Scientist: A tyrosine on a strand of our target, a Gp49 family protein, sits at the heart of the site for an 83-residue minibinder.

The target is: MNDQAIEQEIQDKQLTSPRLSPEHIDDMIIAGSYHVFPGTTVTVCCLTLRNGTKLVGTNYGAIDPKQHDWDRGKQEAYNEAREQVWQLEGYLLRQRLHEQQGNIRGGS

The starting binder is: MISREDLIEAIADHLSEQADGIFLGATLKVPSSPDENYTFLTRAGAKRLAREVLAENGLEGYSDDEIDELVEAAAEIIEERRR

Modelled complex:
Amino acid sequence: MNDQAIEQEIQDKQLTSPRLSPEHIDDMIIAGSYHVFPGTTVTVCCLTLRNGTKLVGTNYGAIDPKQHDWDRGKQEAYNEAREQVWQLEGYLLRQRLHEQQGNIRGGS
Amino acid sequence: MISREDLIEAIADHLSEQADGIFLGATLKVPSSPDENYTFLTRAGAKRLAREVLAENGLEGYSDDEIDELVEAAAEIIEERRR
Repeated sequence: MNDQAIEQEIQDKQLTSPRLSPEHIDDMIIAGSYHVFPGTTVTVCCLTLRNGTKLVGTNYGAIDPKQHDWDRGKQEAYNEAREQVWQLEGYLLRQRLHEQQGNIRGGS
Repeated sequence: MISREDLIEAIADHLSEQADGIFLGATLKVPSSPDENYTFLTRAGAKRLAREVLAENGLEGYSDDEIDELVEAAAEIIEERRR
């Protein structure tokens, strides 16, 4: 049994694993749309990811409509959707690492 | 034979068909709009569509940076059309 070969395979998989970075997250987002519900301060942003996944962010806006910043509402709705990409990519990375550990246990 | 200028025009046409706007910066800016609905492409989305135009024209060998340049030129054409 060669423990060095096992360690090298683990390192190779780690070296080829995707890294979470702002550039990676933004690269996953290919399109989006905004909708402002008429008569409200509610903004919805729907993002489309590279693989077709849809993610929705929202901003409810100010209670007083005269105090609502419409451009900031759109930006906050976008940011909420973008944060979900971080969560999904983080889950995928965690799952990939788990499968690497499970493969070692399951193979034995 | 497609010229570089004709290629950029074809890319601009394709991008305009897909969205109301294109955001190429690192931070998303949403322009003021009188409509309740607004669609947009990111840089990644625009480059993906530009690659479709390249493939449709049988063009190969463009680097990622070269595709970026084509997309930026196409976005300028789109902005001029709006004036």

How do they meet?

Colleague: Every structure and outcome here is computed, and none is measured. That tyrosine is target Y34, and binder L28, V30 and F40 rest against it. The binder's second strand pairs with the target's strand through backbone hydrogen bonds from Y38, F40 and T42. Its second helix lies beside target D27 and R50.

Scientist: Call the best binder so far the parent, and let each mutant start from it. Is Y38->L/F40->Y/A44->M predicted to weaken or strengthen binding?

Colleague: Weaken it greatly. The strands stay paired and binder M44 reaches target I30, but binder Y40 loses the phenylalanine's packing against target G32, S33, Y34 and Y78. Its added hydroxyl may suit that surface poorly.

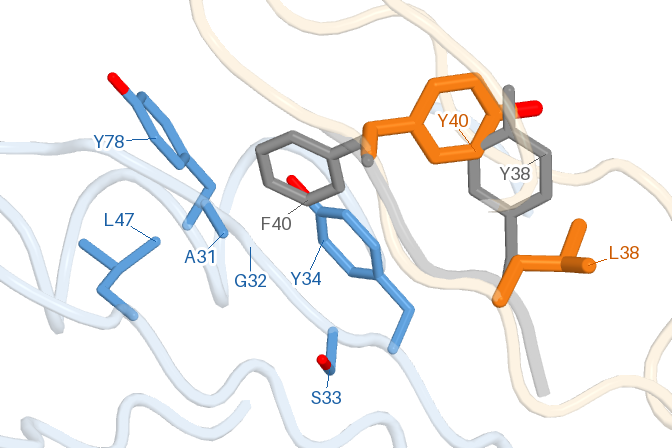
F40->Y/Y38->L near target Y34 and Y78, with old side chains gray, new ones orange and target residues blue. Only one of the repeated predictions is pictured each time, with dashes for its possible hydrogen bonds; the text goes by what most predictions agree on, which may be fewer bonds.

Scientist: Would V30->Y/F40->T/T42->V be expected to raise or lower binding?

Colleague: Lower it sharply, most likely. The mutant has no reliable placement, so its contacts are unknown. It does lack both the ring at binder position 40 and the T42 hydroxyl that bonds to the backbone of target I29 and I30.

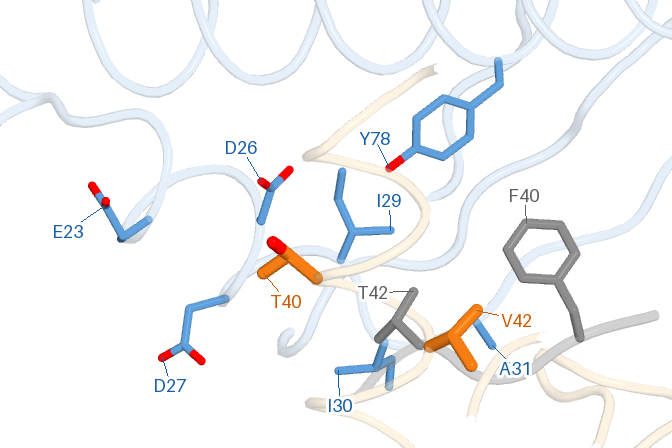
F40->T/T42->V laid onto the parent's pose, near target I29, I30 and Y78.

Scientist: What happens to predicted affinity with L41->M/G45->V?

Colleague: It falls steeply. In the parent, both binder residues only graze target I30. Valine might crowd the second helix where glycine fits, but the modelled complex is too uncertain to tell.

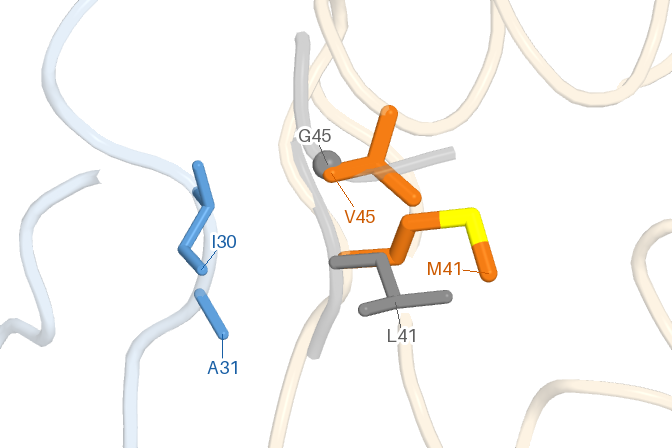
G45->V/L41->M beside target I30 and A31.

Scientist: Does A26->R/E36->W/F40->N weaken or strengthen modelled binding?

Colleague: It weakens it greatly. Binder W36 adds loop packing against target V36, and binder R26 skims target D26. But the small, polar N40 keeps only its backbone bond to target G32, and losing the ring probably outweighs those gains.

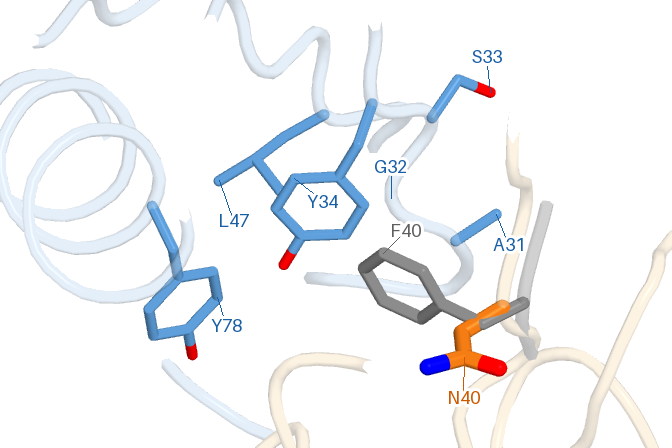
F40->N near target G32, Y34 and Y78.

Scientist: Would S32->N/L41->D be expected to raise or lower binding?

Colleague: Lower it, most likely. The binder's loop loses a faint contact with target D71, while binder D41 brushes target I30 and A31 as leucine does. Those contacts explain little, though aspartate is generally a poor strand former.

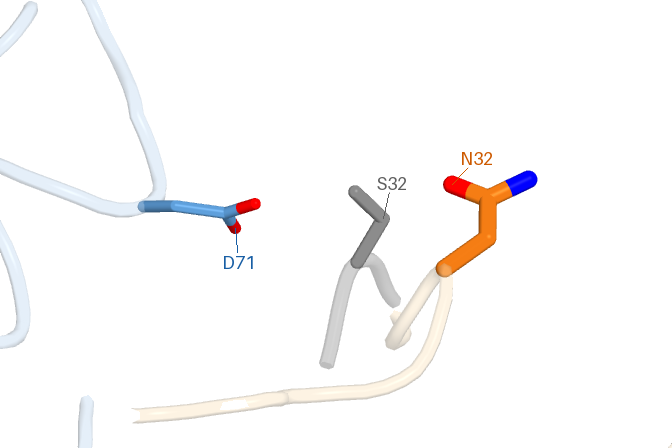
S32->N near target D71.

Scientist: How does predicted affinity change with L28->V/A44->K?

Colleague: It falls. The shorter binder V28 still meets target Y78 but no longer Y34. Binder K44 lies against target D27, as alanine does, without forming a salt bridge that might compensate.

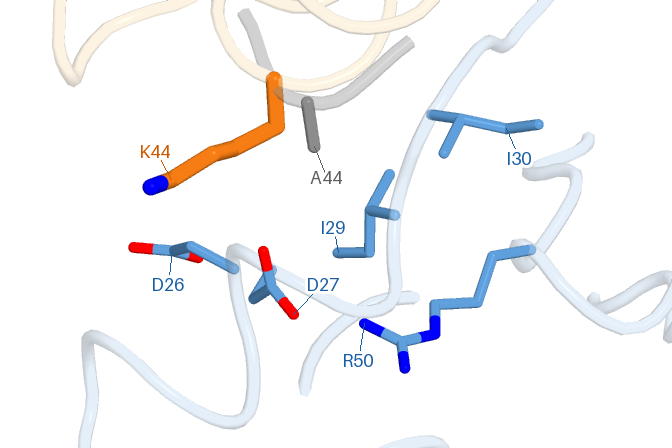
A44->K near target D27 and R50.

Scientist: Does Y38->F/A44->D/R48->M weaken or strengthen computed binding?

Colleague: It weakens it. Binder F38 gains packing with target Y34, and binder M48 with target I30. Binder D44 forms a salt bridge with target R50 but also sits close to target D27, so repulsion between the two acids may be the cost.

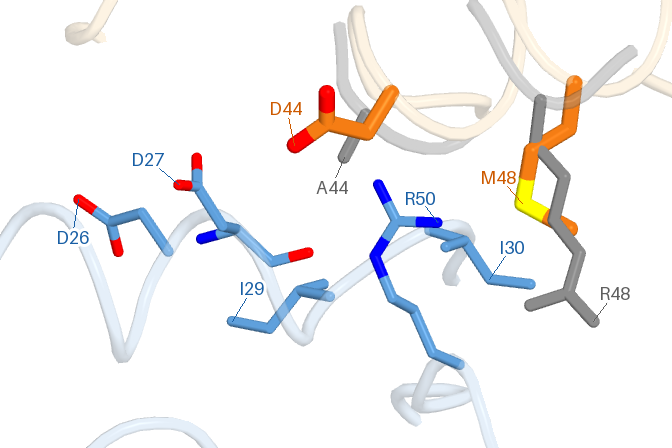
A44->D/R48->M near target D27, I30 and R50.

Scientist: Should we expect V30->Y/S33->D/T42->W to raise or lower binding?

Colleague: The expectation is a large drop. Binder W42 spreads over a broad patch including target L47 and Y78, but gives up threonine's side-chain hydrogen bonds. In the loop, binder Y30 misses target Y34 and binder E36 lets go of target V36 and P38. The added bulk seems a poor trade.

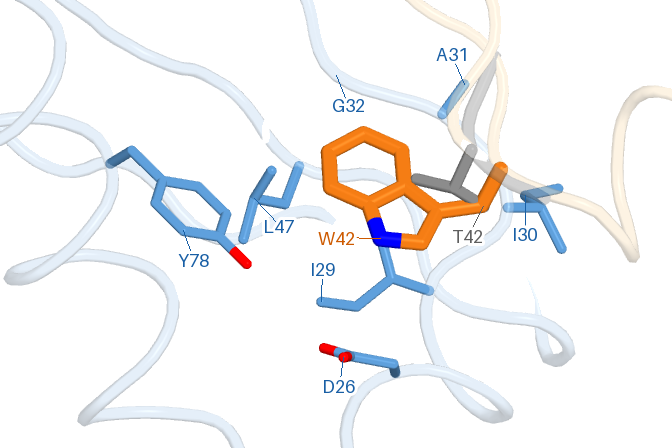
T42->W among target I29, I30, L47 and Y78.

Scientist: Describe the change in predicted affinity from S16->E/N37->T.

Colleague: It holds steady, so the parent stays. Binder position 16, in the first helix, has no lasting contact either way. Binder T37 loses asparagine's hydrogen bond to target H35, which suggests that bond is dispensable.

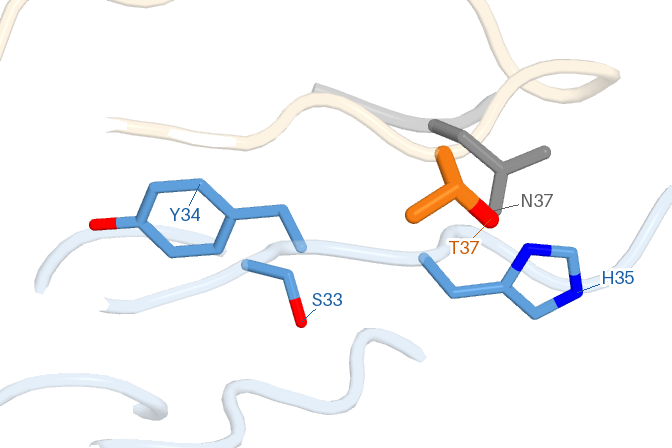
N37->T near target Y34 and H35.

Scientist: Is T39->V/F40->V predicted to weaken or strengthen binding?

Colleague: Weaken it. Binder V39 gains packing against target S33, but binder V40 retains only the backbone bond. Valine suits a strand, yet is probably too short to reach the target's two tyrosines.

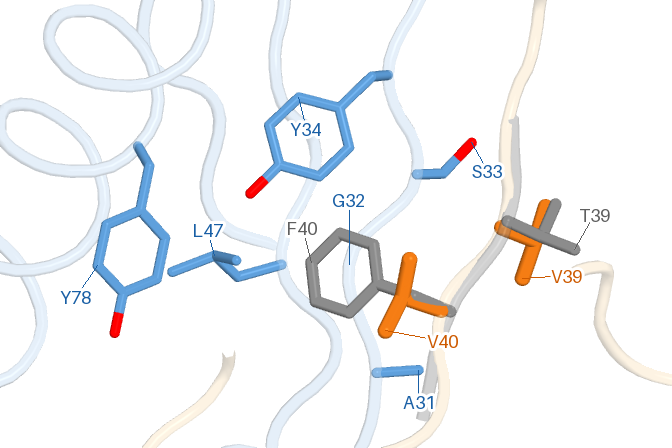
F40->V/T39->V near target S33, Y34 and Y78.

Scientist: Relative to the parent, would V30->P/E36->P/R48->I be expected to raise or lower binding?

Colleague: Raise it, most likely, and this becomes the parent. Binder I48 removes a positive charge near target R50 and settles against target I30. Binder P30 meets target D71 and K74, while binder P36 keeps the backbone bond to target V36. Less repulsion and a stiffer loop could both help, but their effects can't be separated.

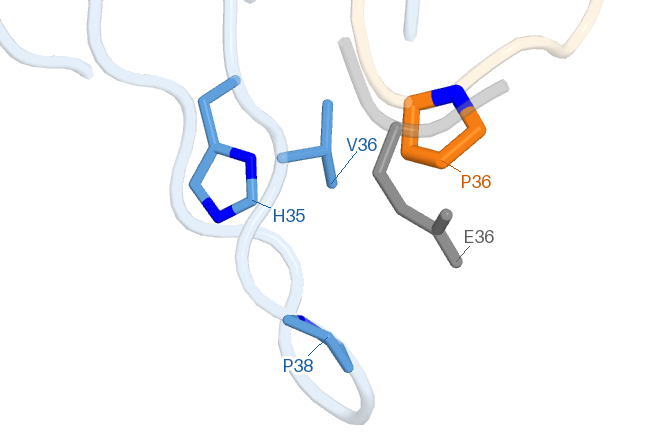
E36->P near target H35, V36 and P38.

Scientist: What does Y38->I/I48->L do to predicted affinity?

Colleague: It stays about level, and neither replacement is kept. Binder I38 loses the ring's contact with target Y34 but preserves the backbone bond, which may matter more. Binder L48 covers target I30 much as isoleucine does.

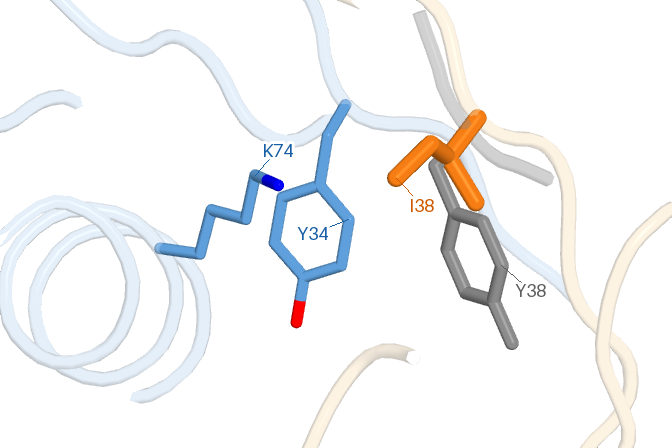
Y38->I near target Y34 and K74.

Scientist: Does P30->E/T42->G/I48->H weaken or strengthen modelled binding?

Colleague: It weakens it. Binder E30 loses proline's packing with target D71 and K74, and binder H48 leaves target I30. Binder G42 keeps the strand pairing but has no side chain to pack or bond with. New loop hydrogen bonds to target K74 and Y78 apparently don't cover these losses.

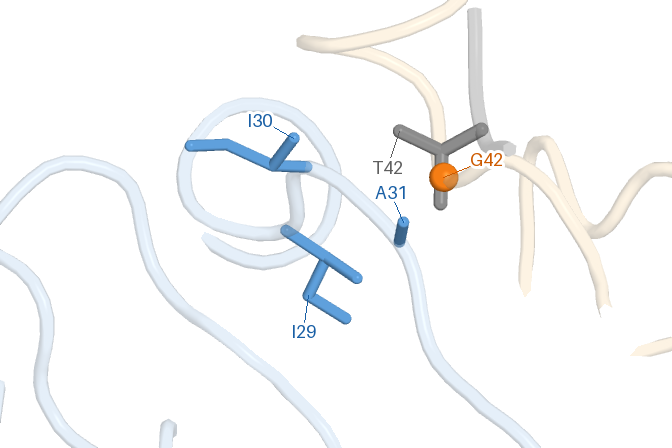
T42->G beside target I29, I30 and A31.

Scientist: Would D35->F/F40->L/A44->Q be expected to raise or lower binding?

Colleague: Lower it a great deal, most likely. Binder F35 only skims target K74, and binder position 44 shifts from target D27 to R50. Binder L40 loses the ring's packing, which suggests that being hydrophobic is not enough there.

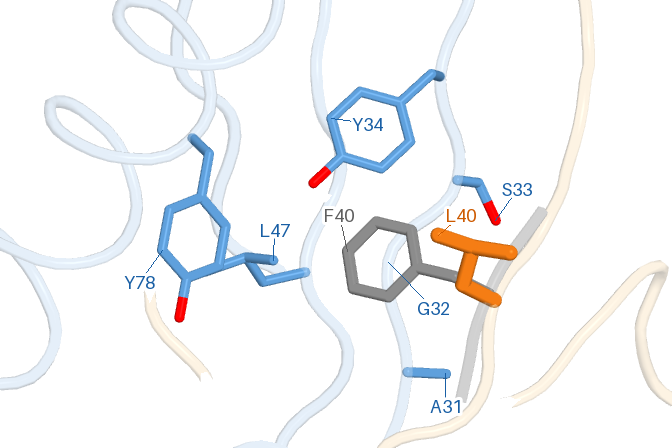
F40->L near target G32, Y34 and Y78.

Scientist: How does predicted affinity respond to P30->L/P36->T?

Colleague: It holds steady, and the parent stays. Binder L30 still leans on target K74, while binder T36 loses the backbone bond to target V36. Neither proline seems essential in this parent.

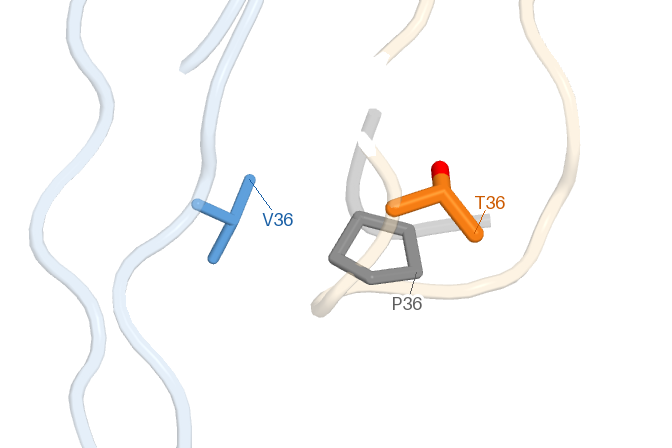
P36->T beside target V36.

Scientist: Does F23->V/Y38->S/G45->D weaken or strengthen computed binding?

Colleague: It weakens it severely, leaving no trustworthy arrangement to inspect. Binder F23 has no regular target contact in the parent, so it may support the fold. Binder S38 lacks the ring that meets target Y34, and binder D45 might crowd target I30.

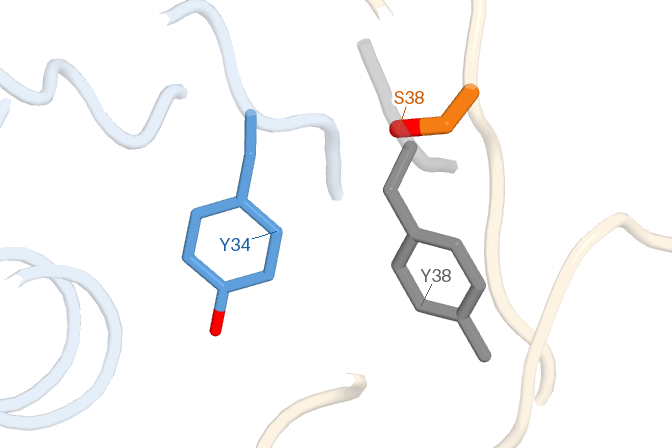
Y38->S beside target Y34.

Scientist: Would A26->T/F40->W be expected to raise or lower binding?

Colleague: Raise it greatly, most likely, making this the parent. Binder W40 keeps phenylalanine's contacts with target G32, S33, Y34 and Y78, and its larger ring may better fill the space over the glycine. Binder T26 hydrogen-bonds to target D26 where alanine has no stable contact, and neighbouring T27 joins in. Either replacement, or both, could account for the gain.

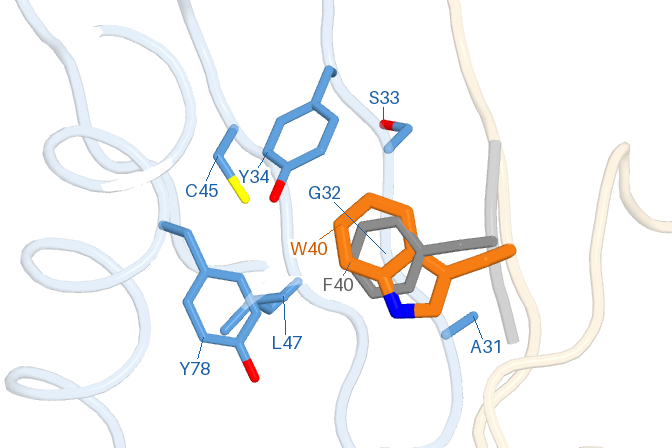
F40->W among target G32, Y34, L47 and Y78.

Scientist: Describe the change in predicted affinity from D35->E/L41->V/I48->V.

Colleague: There is essentially none, so the parent stays. Binder position 35 bonds to target K74 through its backbone, which either acid can do. Binder V41 remains peripheral, and binder V48 loosens this parent's contact with target R50 at little apparent cost.

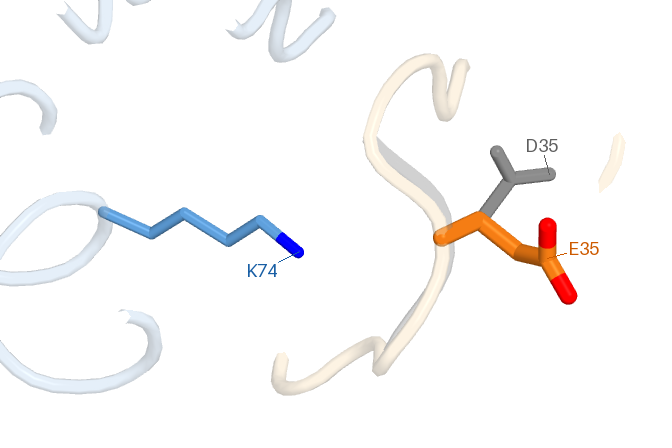
D35->E near target K74.

Scientist: Is P31->V/P36->S predicted to weaken or strengthen binding?

Colleague: Weaken it greatly. Binder S36 keeps the backbone bond to target V36 but not the packing. Binder V31 meets target K74, giving up proline's backbone bond to target Y34 and its contact with Y78. Binder T26 and T27 also lose their hydrogen bonds to target D26, so one or both prolines may hold the loop in shape.

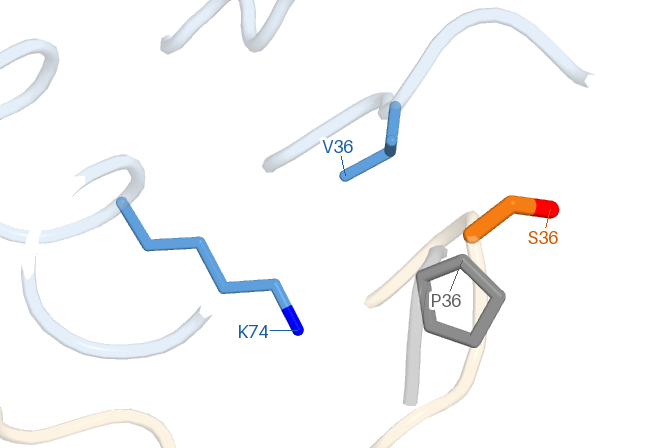
P36->S near target V36 and K74.

Scientist: Which design comes out best overall?

Colleague: The one carrying A26->T/V30->P/E36->P/F40->W/R48->I. Its predicted binding is far better than the starting binder's, and its interface is modelled with confidence.

Its sequence is: MISREDLIEAIADHLSEQADGIFLGTTLKPPSSPDPNYTWLTRAGAKILAREVLAENGLEGYSDDEIDELVEAAAEIIEERRR

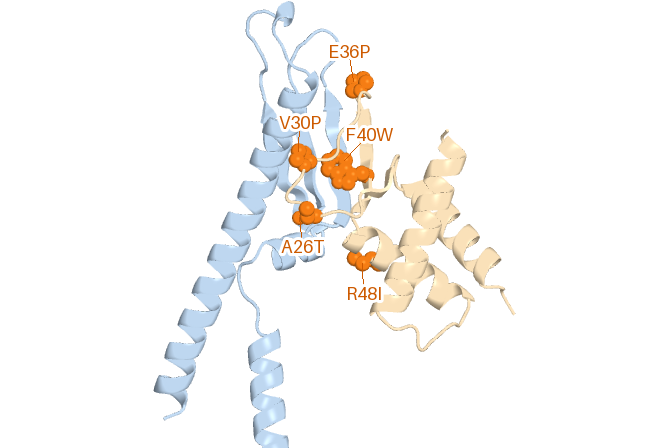
The final complex, with the target pale blue, the binder pale orange and side chains that differ from the start as orange spheres.

Scientist: So what does this target want from a binder?

Colleague: The predictions favor a strand paired with target I30, G32 and Y34, carrying a large aromatic ring at binder position 40 against target Y34 and Y78. The best design has tryptophan there, and phenylalanine also serves. Every mutant with tyrosine, leucine, valine, threonine or asparagine there fares worse, though always alongside other replacements. They also favor threonine at binder position 42, whose hydroxyl bonds to the target's backbone.

In the binder's loop, they favor threonines at 26 and 27 facing target D26, and keeping P31 against target Y78. In the second helix, they lean toward small residues at 44 and 45 and an aliphatic one at 48. Binder positions 35 and 37 look more tolerant. The things to avoid appear to be like charges beside target D27 or R50, a disturbed loop, and above all the loss of ring packing at binder position 40.